Antibody Fv variants against an Mrr-like N-terminal domain

The starting design is an antibody Fv that sits across helices and a loop of a bacterial protein, the restriction system protein Mrr-like N-terminal domain-containing protein. All structures and changes in binding described here are computed, not measured.

Target sequence: MNRNDLPNILYDTLDQLGGKADIVSVCKYIWEHYQTQLEHSENLFYTWQYDIRWAATELRKLGKMESAKVSSRGIWKINNRS

Starting design: VH: QVQLQESGPGLVKPSETLSLTCTVSGFSVSSYNLHWVRQAPGKGLEWLGVILFTGAPYYNTPFTSRLTISVDTSKNQFSLKLSSVTAADTAVYYCARSLDGDGFHWGQGTLVTVSS VL: EIVLTQSPDFQSVTPKEKVTITCRASQSFDDALHWYQQKPDQSPKLLIKHDTILESGIPSRFSGSGSGTDFTLTINSLEAEDAATYYCQQMFSLPLTFGQGTKLEIK

The predicted pose of the binder on its target:
Amino acid sequence: MNRNDLPNILYDTLDQLGGKADIVSVCKYIWEHYQTQLEHSENLFYTWQYDIRWAATELRKLGKMESAKVSSRGIWKINNRS
Amino acid sequence: QVQLQESGPGLVKPSETLSLTCTVSGFSVSSYNLHWVRQAPGKGLEWLGVILFTGAPYYNTPFTSRLTISVDTSKNQFSLKLSSVTAADTAVYYCARSLDGDGFHWGQGTLVTVSS
Amino acid sequence: EIVLTQSPDFQSVTPKEKVTITCRASQSFDDALHWYQQKPDQSPKLLIKHDTILESGIPSRFSGSGSGTDFTLTINSLEAEDAATYYCQQMFSLPLTFGQGTKLEIK
Repeated sequence: MNRNDLPNILYDTLDQLGGKADIVSVCKYIWEHYQTQLEHSENLFYTWQYDIRWAATELRKLGKMESAKVSSRGIWKINNRS
Repeated sequence: QVQLQESGPGLVKPSETLSLTCTVSGFSVSSYNLHWVRQAPGKGLEWLGVILFTGAPYYNTPFTSRLTISVDTSKNQFSLKLSSVTAADTAVYYCARSLDGDGFHWGQGTLVTVSS
Repeated sequence: EIVLTQSPDFQSVTPKEKVTITCRASQSFDDALHWYQQKPDQSPKLLIKHDTILESGIPSRFSGSGSGTDFTLTINSLEAEDAATYYCQQMFSLPLTFGQGTKLEIK
């Protein structure tokens, strides 16, 4: 697992959580389901809680997540049709 | 009510190790990211490092060889050790918590003076 | 490393005036900029989180705005108790960084 896997993991995580979730729930879900992959990822093991914010920015650039200006702050939400 | 309290010696001799403990109440140290920040007299805030709730530490580049952050879950405490101190390490030291990029909740701060 | 540059470094302000403090980031991000107030001999206190969210218990005269690389803290009607140093902080990437601070004094 490396940093460039995080956008897809984040999208799938939000989808599994019902299409929107707070950032805390996203990070808990990722740790619970990807812990082994993160532990074997060298640098990402130490940085992933911050790199996931980069992943959110990438999804927003692709139109796959709502803009930070539109959604409730602290809540991440995917765009099912964008 | 969330509280964080720093404790440790206020005076440390050059070349020795600065050791501080943060005692917390209102939350478990195992559930949050735990930070140390310092502020030299009359200066700005300097982030030293974090230990994540996963157990992973990350230290700011200038401190990677000197800094250790540890957690003691049985005492609900976390600690800082900064080795080989000089007068440049004189500062108010703050412990803090965060979760997933939410802002910090800060301790009260403790002044540590490095002097011979 | 993301560098945060605040402006101005210092401002002397009359009560009831509107104050703006800017924080410029060397890299673009969203949802990761926080503002702190530090009064003399006190710990920093969280005012604004995630660019624009007012922390519970903070007076409504404080607001945060901006996105990307340009962020602003606004005090809409300055009170005497607002004399303090203000810091922005990014929590987008490690290492975490603070702006250099903006000191507000009351005339």

Binder residues carry H: (heavy) or L: (light), target residues have no prefix, and numbering is sequential along each chain. CDR-H2 lies against W31, F45, Y46 and Q49, while CDR-H3 meets V24, C27 and R53. CDR-L3 covers Y50, R53 and W54, and the other light loops reach R60, A68 and R73. Each step modifies the incumbent, the best design so far.

1. L:A32->V changes a CDR-L1 alanine that grazes R53. Predicted affinity: a decline from the incumbent, so the starting design stays. The variant cannot be placed reliably on the target; a branched side chain may crowd this spot.

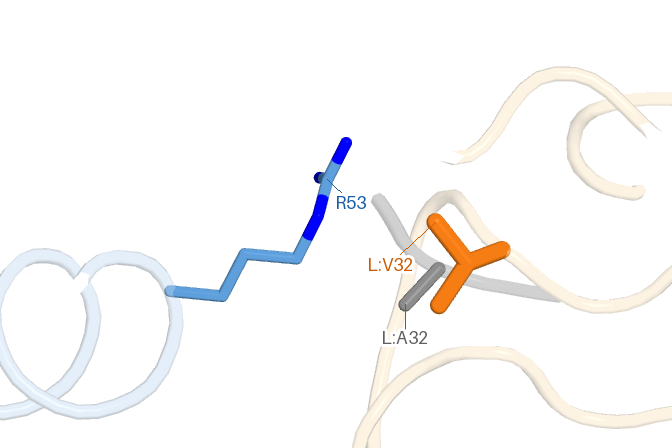
L:A32->V beside R53, with the old side chain gray, the new one orange and target residues blue. Only one of the repeated predictions is pictured each time, with dashes for its possible hydrogen bonds; some don't hold up in repeat predictions, and the text doesn't count them.

2. H:F53->S removes a CDR-H2 ring resting on W31 and Q49. If tested, it is expected to come out far behind the incumbent. No dependable pose emerges, but serine presumably cannot replace the ring's broad contact with tryptophan.

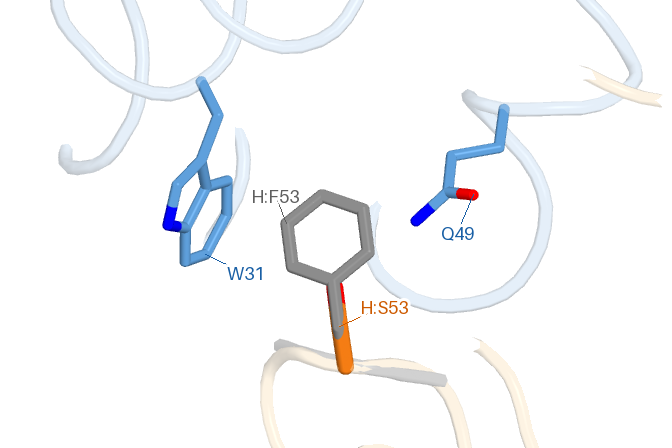
H:F53->S near W31 and Q49, overlaid on the earlier pose.

3. H:L99->Q + H:D102->S + L:F92->Y alters CDR-H3, where leucine contacts V24 and aspartate skims R53, and CDR-L3, where phenylalanine lies on R53 and W54. The variant's predicted affinity comes out ahead, and it becomes the incumbent. The new residues keep the same partners, so the contacts neither explain the gain nor single out a mutation.

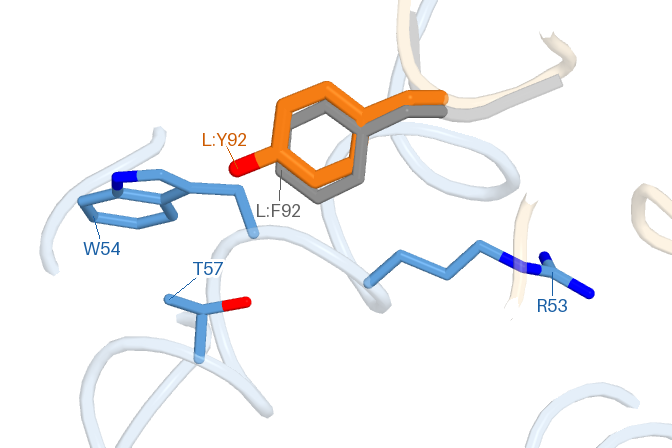
L:F92->Y with R53, W54 and T57.

4. H:N33->D + H:D100->G + H:G101->F spans CDR-H1 and CDR-H3. H:N33 hydrogen-bonds to Q49, H:D100 touches C27 and makes a backbone hydrogen bond to R53, and H:G101 brushes Y50 and R53. With these included, the binder is predicted to track the incumbent closely, and they are not kept. H:F101 settles against I23, Q49, Y50 and R53, but H:D33 and H:G100 make little contact, and L:D31 loses its salt bridge with R60. Gains and losses plausibly cancel.

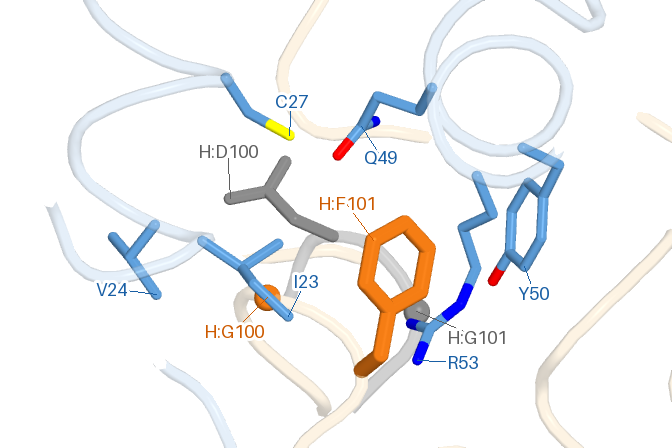
H:D100->G + H:G101->F among I23, V24, C27, Q49, Y50 and R53.

5. H:L52->S replaces a CDR-H2 leucine lying against Y46. Predicted affinity: a large improvement, making this the incumbent. Serine hydrogen-bonds to Q49, H:G101 gains a backbone hydrogen bond to R53, and L:D31 now rests on W76. A polar partner for the Q49 amide seems to suit this site better than a hydrocarbon.

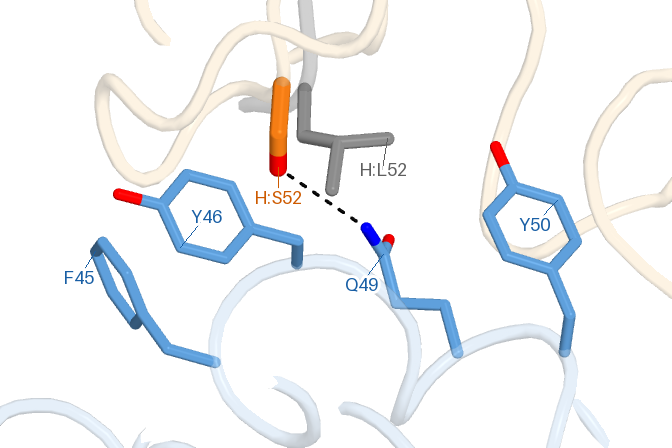
H:L52->S with F45, Y46, Q49 and Y50.

6. H:D100->A trims the CDR-H3 aspartate that touches C27 and bonds to R53 through its backbone. On testing, it is expected to finish ahead of the incumbent, and it is carried forward. Alanine keeps those contacts and adds I23 and V24. This nonpolar patch probably accommodates a methyl group more readily than a charge.

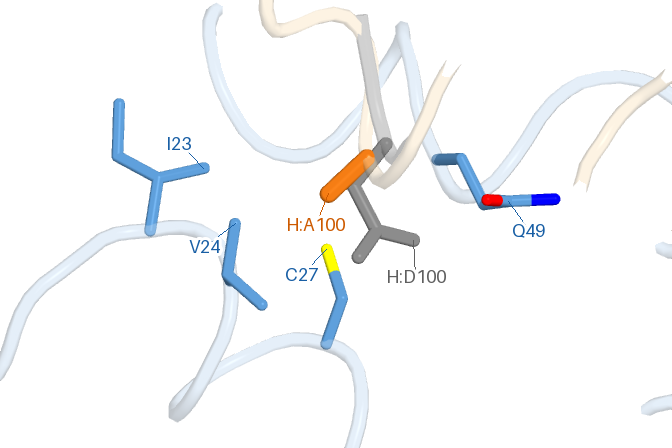
H:D100->A with I23, V24, C27 and Q49.

7. H:N33->S + H:Q99->I + L:L94->E changes the CDR-H1 hydrogen-bond partner of Q49, a CDR-H3 contact with V24 and a CDR-L3 contact with Y50. Set against the incumbent, computed affinity comes out far behind. The pose is uncertain; shortening the asparagine or putting a charge against Y50 could each be costly.

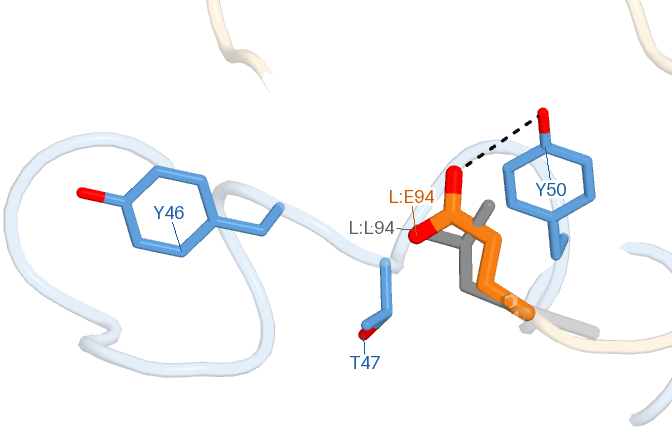
L:L94->E near Y46, T47 and Y50.

8. H:F53->Y + H:G101->F + L:D31->E involves both chains. H:F53 lies on W31, W48 and Q49, and H:G101 and L:D31 make backbone hydrogen bonds to R53. L:D31 also pairs with R60 and hydrogen-bonds to W76. With this set, the binder is expected to underperform the incumbent. H:Y53 adds a hydrogen bond to Q49, H:F101 packs widely and L:E31 adds a salt bridge with R53. However, H:A100 loses I23, V24 and its bond to R53, perhaps displaced by the neighboring ring.

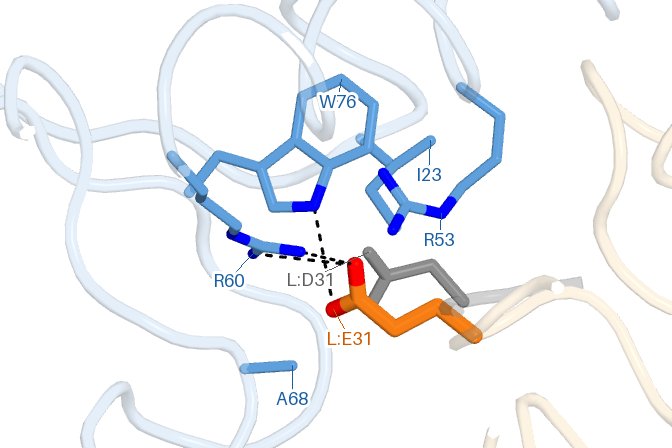
L:D31->E with R53, R60, A68 and W76.

9. L:D31->G + L:H50->G + L:L94->A cuts back side chains in each light loop: the partner of R60 and W76, a histidine on I23 and a leucine on Y50. Predicted affinity: a large decline from the incumbent. L:G31 retains only its backbone bond to R53, L:G50 has no stable contact, and L:A94 still reaches Y50. The lost side-chain interactions are the likely cause, in unknown shares.

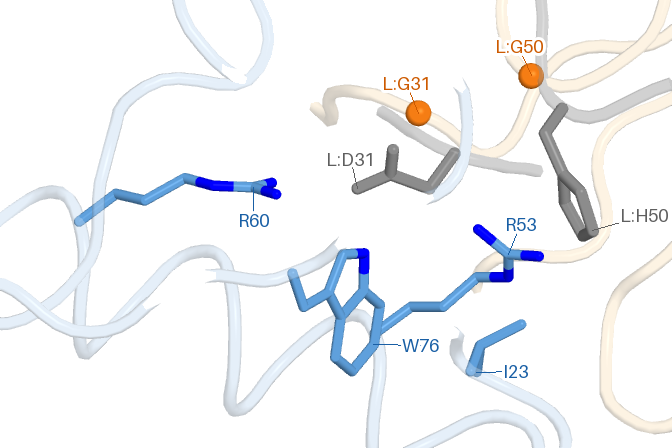
L:D31->G + L:H50->G with I23, R53, R60 and W76.

10. L:I53->E replaces a CDR-L2 isoleucine lying over R73 and G74. If tested, it is predicted to come out level with the incumbent, which stays. Glutamate still touches R73 but forms no salt bridge, which may be why the complementary charge adds nothing evident.

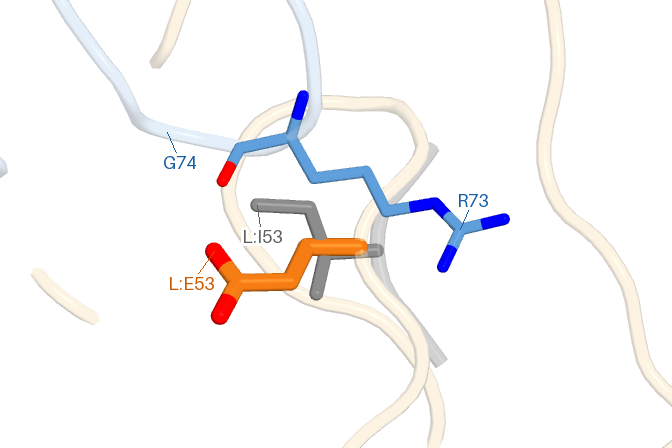
L:I53->E beside R73 and G74.

11. H:N33->Q lengthens the CDR-H1 amide that hydrogen-bonds to Q49. Its modelled affinity falls far behind the incumbent's. Glutamine touches Q49 but bonds to Y50 instead, and H:F53 loses contact with Q49. Since the functional group is unchanged, reach appears to be what matters.

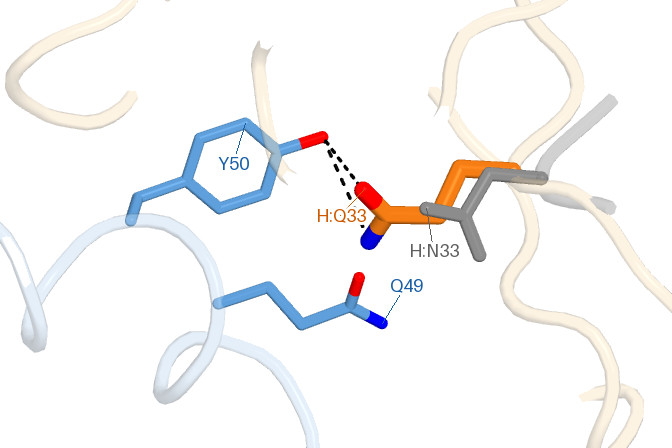
H:N33->Q with Q49 and Y50.

12. H:F53->L + H:T54->S + L:Y92->I changes the ring on W31, W48 and Q49, the threonine on W31 and F45, and the ring on R53 and W54. As long as these are included, the binder is predicted to trail the incumbent badly. No reliable pose is found. Losing flat aromatic surfaces against the tryptophans is a plausible cause.

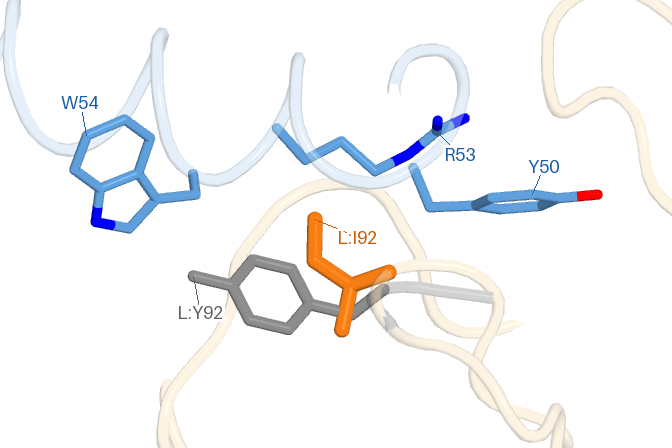
L:Y92->I near Y50, R53 and W54, overlaid on the earlier pose.

13. L:D30->F replaces a CDR-L1 aspartate touching A68. Predicted affinity: a steep decline from the incumbent. Phenylalanine also touches A68, while H:A100 loses I23. The contacts explain little here, though removing negative charge near R60 may contribute.

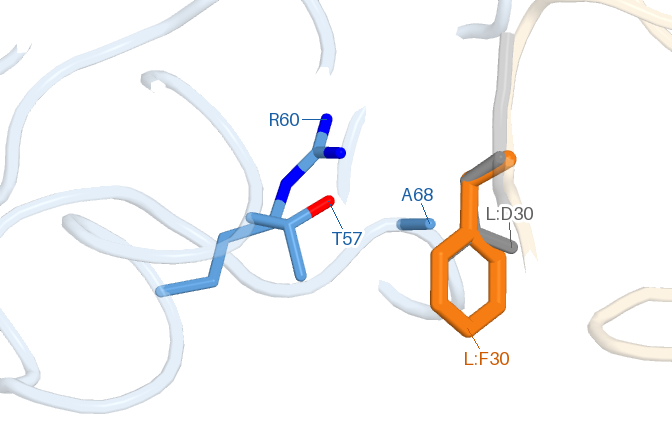
L:D30->F with T57, R60 and A68.

14. H:G101->D adds an acid to CDR-H3 where the backbone bonds to R53. If tested, it is expected to land far behind the incumbent. Aspartate touches I23 and forms a salt bridge with R53, but the backbone bonds from this position and H:A100 disappear, and H:A100 leaves I23. The charge pair apparently cannot repay the disturbed loop fit.

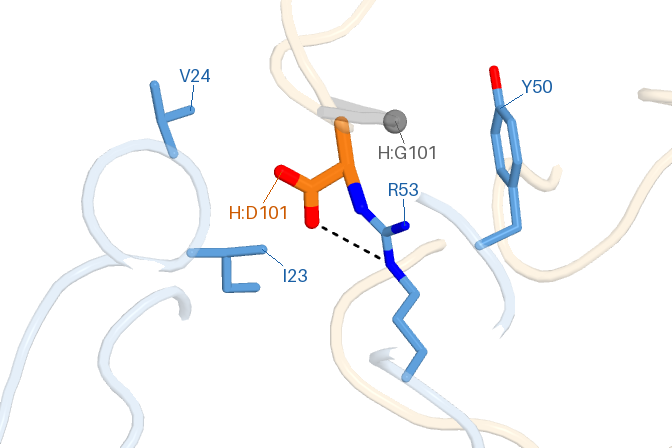
H:G101->D with I23, V24, Y50 and R53.

15. H:Y58->F removes the hydroxyl from a CDR-H2 tyrosine that only skims Y46. Predicted affinity comes out even with the incumbent, which is retained. Phenylalanine makes equally slight contact, suggesting that the hydroxyl contributes little.

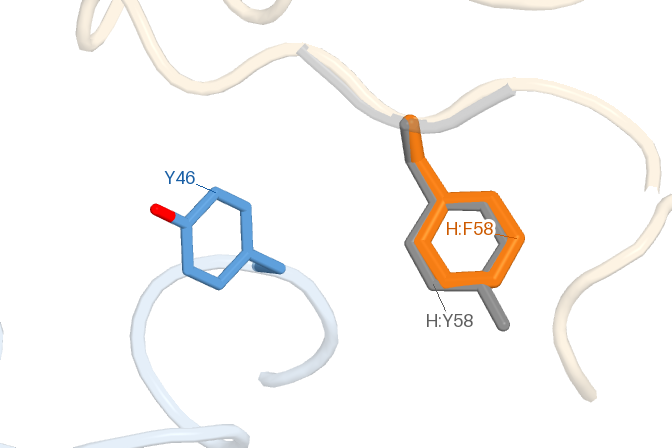
H:Y58->F beside Y46.

16. H:G101->L puts a nonpolar side chain on the CDR-H3 glycine bonded to R53. With it, the binder is expected to fall well short of the incumbent. Leucine keeps that bond and contacts I23, Q49, Y50 and R53, yet H:A100 again loses I23 and its own bond to R53. Added bulk probably dislodges the alanine; step 4, where phenylalanine is tolerated, has glycine next door instead.

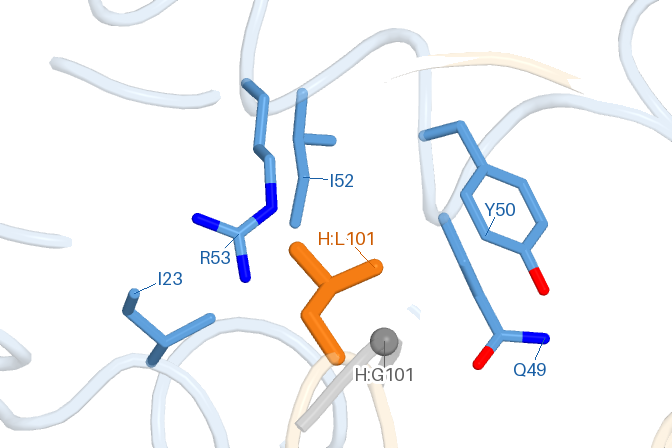
H:G101->L among I23, Q49, Y50 and R53.

17. H:N33->L + L:D30->W + L:D31->Q replaces the amide bonded to Q49, the acid on A68 and the acid engaging R53, R60 and W76. Predicted affinity: a large decline from the incumbent. The complex cannot be modelled with confidence. Leucine's side chain cannot hydrogen-bond and glutamine cannot form a salt bridge, so several losses may combine.

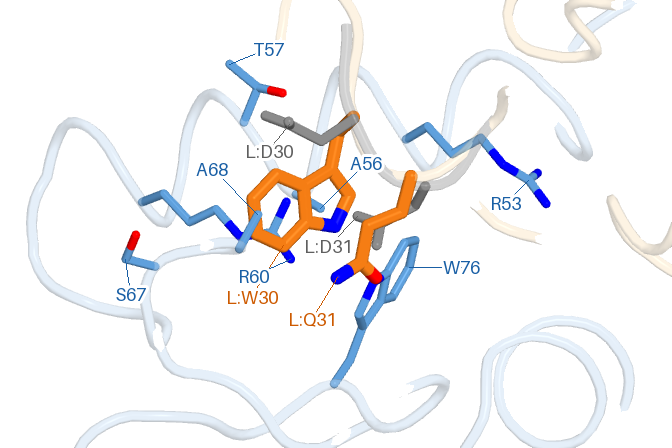
L:D30->W + L:D31->Q near R53, R60, A68 and W76, overlaid on the earlier pose.

18. H:S52->Q + H:P57->W + L:Y92->F changes the serine bonded to Q49, a CDR-H2 proline grazing Y46 and the ring on R53 and W54. If tested, it is expected to finish level with the incumbent, and it is not adopted. H:Q52 hydrogen-bonds to Q49, Y50 and the Y46 backbone, H:W57 stays peripheral, and L:F92 keeps the ring's contacts. Each replacement seems to preserve its predecessor's role.

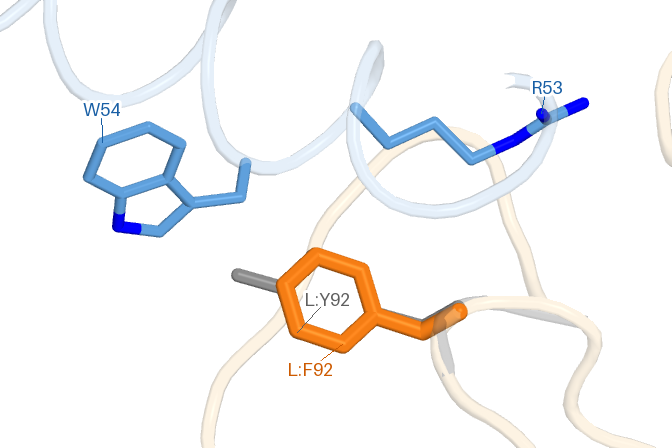
L:Y92->F with R53 and W54.

The best design overall is the incumbent from step 6, carrying H:L52->S + H:L99->Q + H:D100->A + H:D102->S + L:F92->Y. It is predicted to bind far better than the start, with a confidently modelled interface.

Final design: VH: QVQLQESGPGLVKPSETLSLTCTVSGFSVSSYNLHWVRQAPGKGLEWLGVISFTGAPYYNTPFTSRLTISVDTSKNQFSLKLSSVTAADTAVYYCARSQAGSGFHWGQGTLVTVSS VL: EIVLTQSPDFQSVTPKEKVTITCRASQSFDDALHWYQQKPDQSPKLLIKHDTILESGIPSRFSGSGSGTDFTLTINSLEAEDAATYYCQQMYSLPLTFGQGTKLEIK

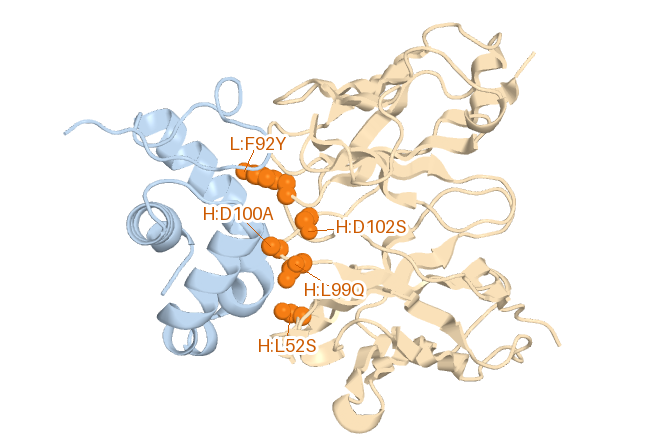
The final complex, with the target pale blue, the binder pale orange and side chains that differ from the start as orange spheres.

Against this target, the predictions favor polar partners for Q49: asparagine at H:33 and serine at H:52, where glutamine also appears acceptable. They favor a compact CDR-H3, with H:A100 on the I23, V24 and C27 patch and the backbones of H:A100 and H:G101 bonded to R53. The aromatic ring at H:53 is worth keeping against W31, as is aspartate at L:30. Combined mutations suggest, less directly, an acid at L:31 for R60 and W76, an aromatic at L:92 for R53 and W54, and leucine at L:94 for Y50. H:58 and L:53 tolerate the replacements tried.

The predictions argue against a longer amide at H:33, valine at L:32, a bulky ring at L:30 and side chains at H:101 beside H:A100, where new contacts come at the expense of the neighbor's fit.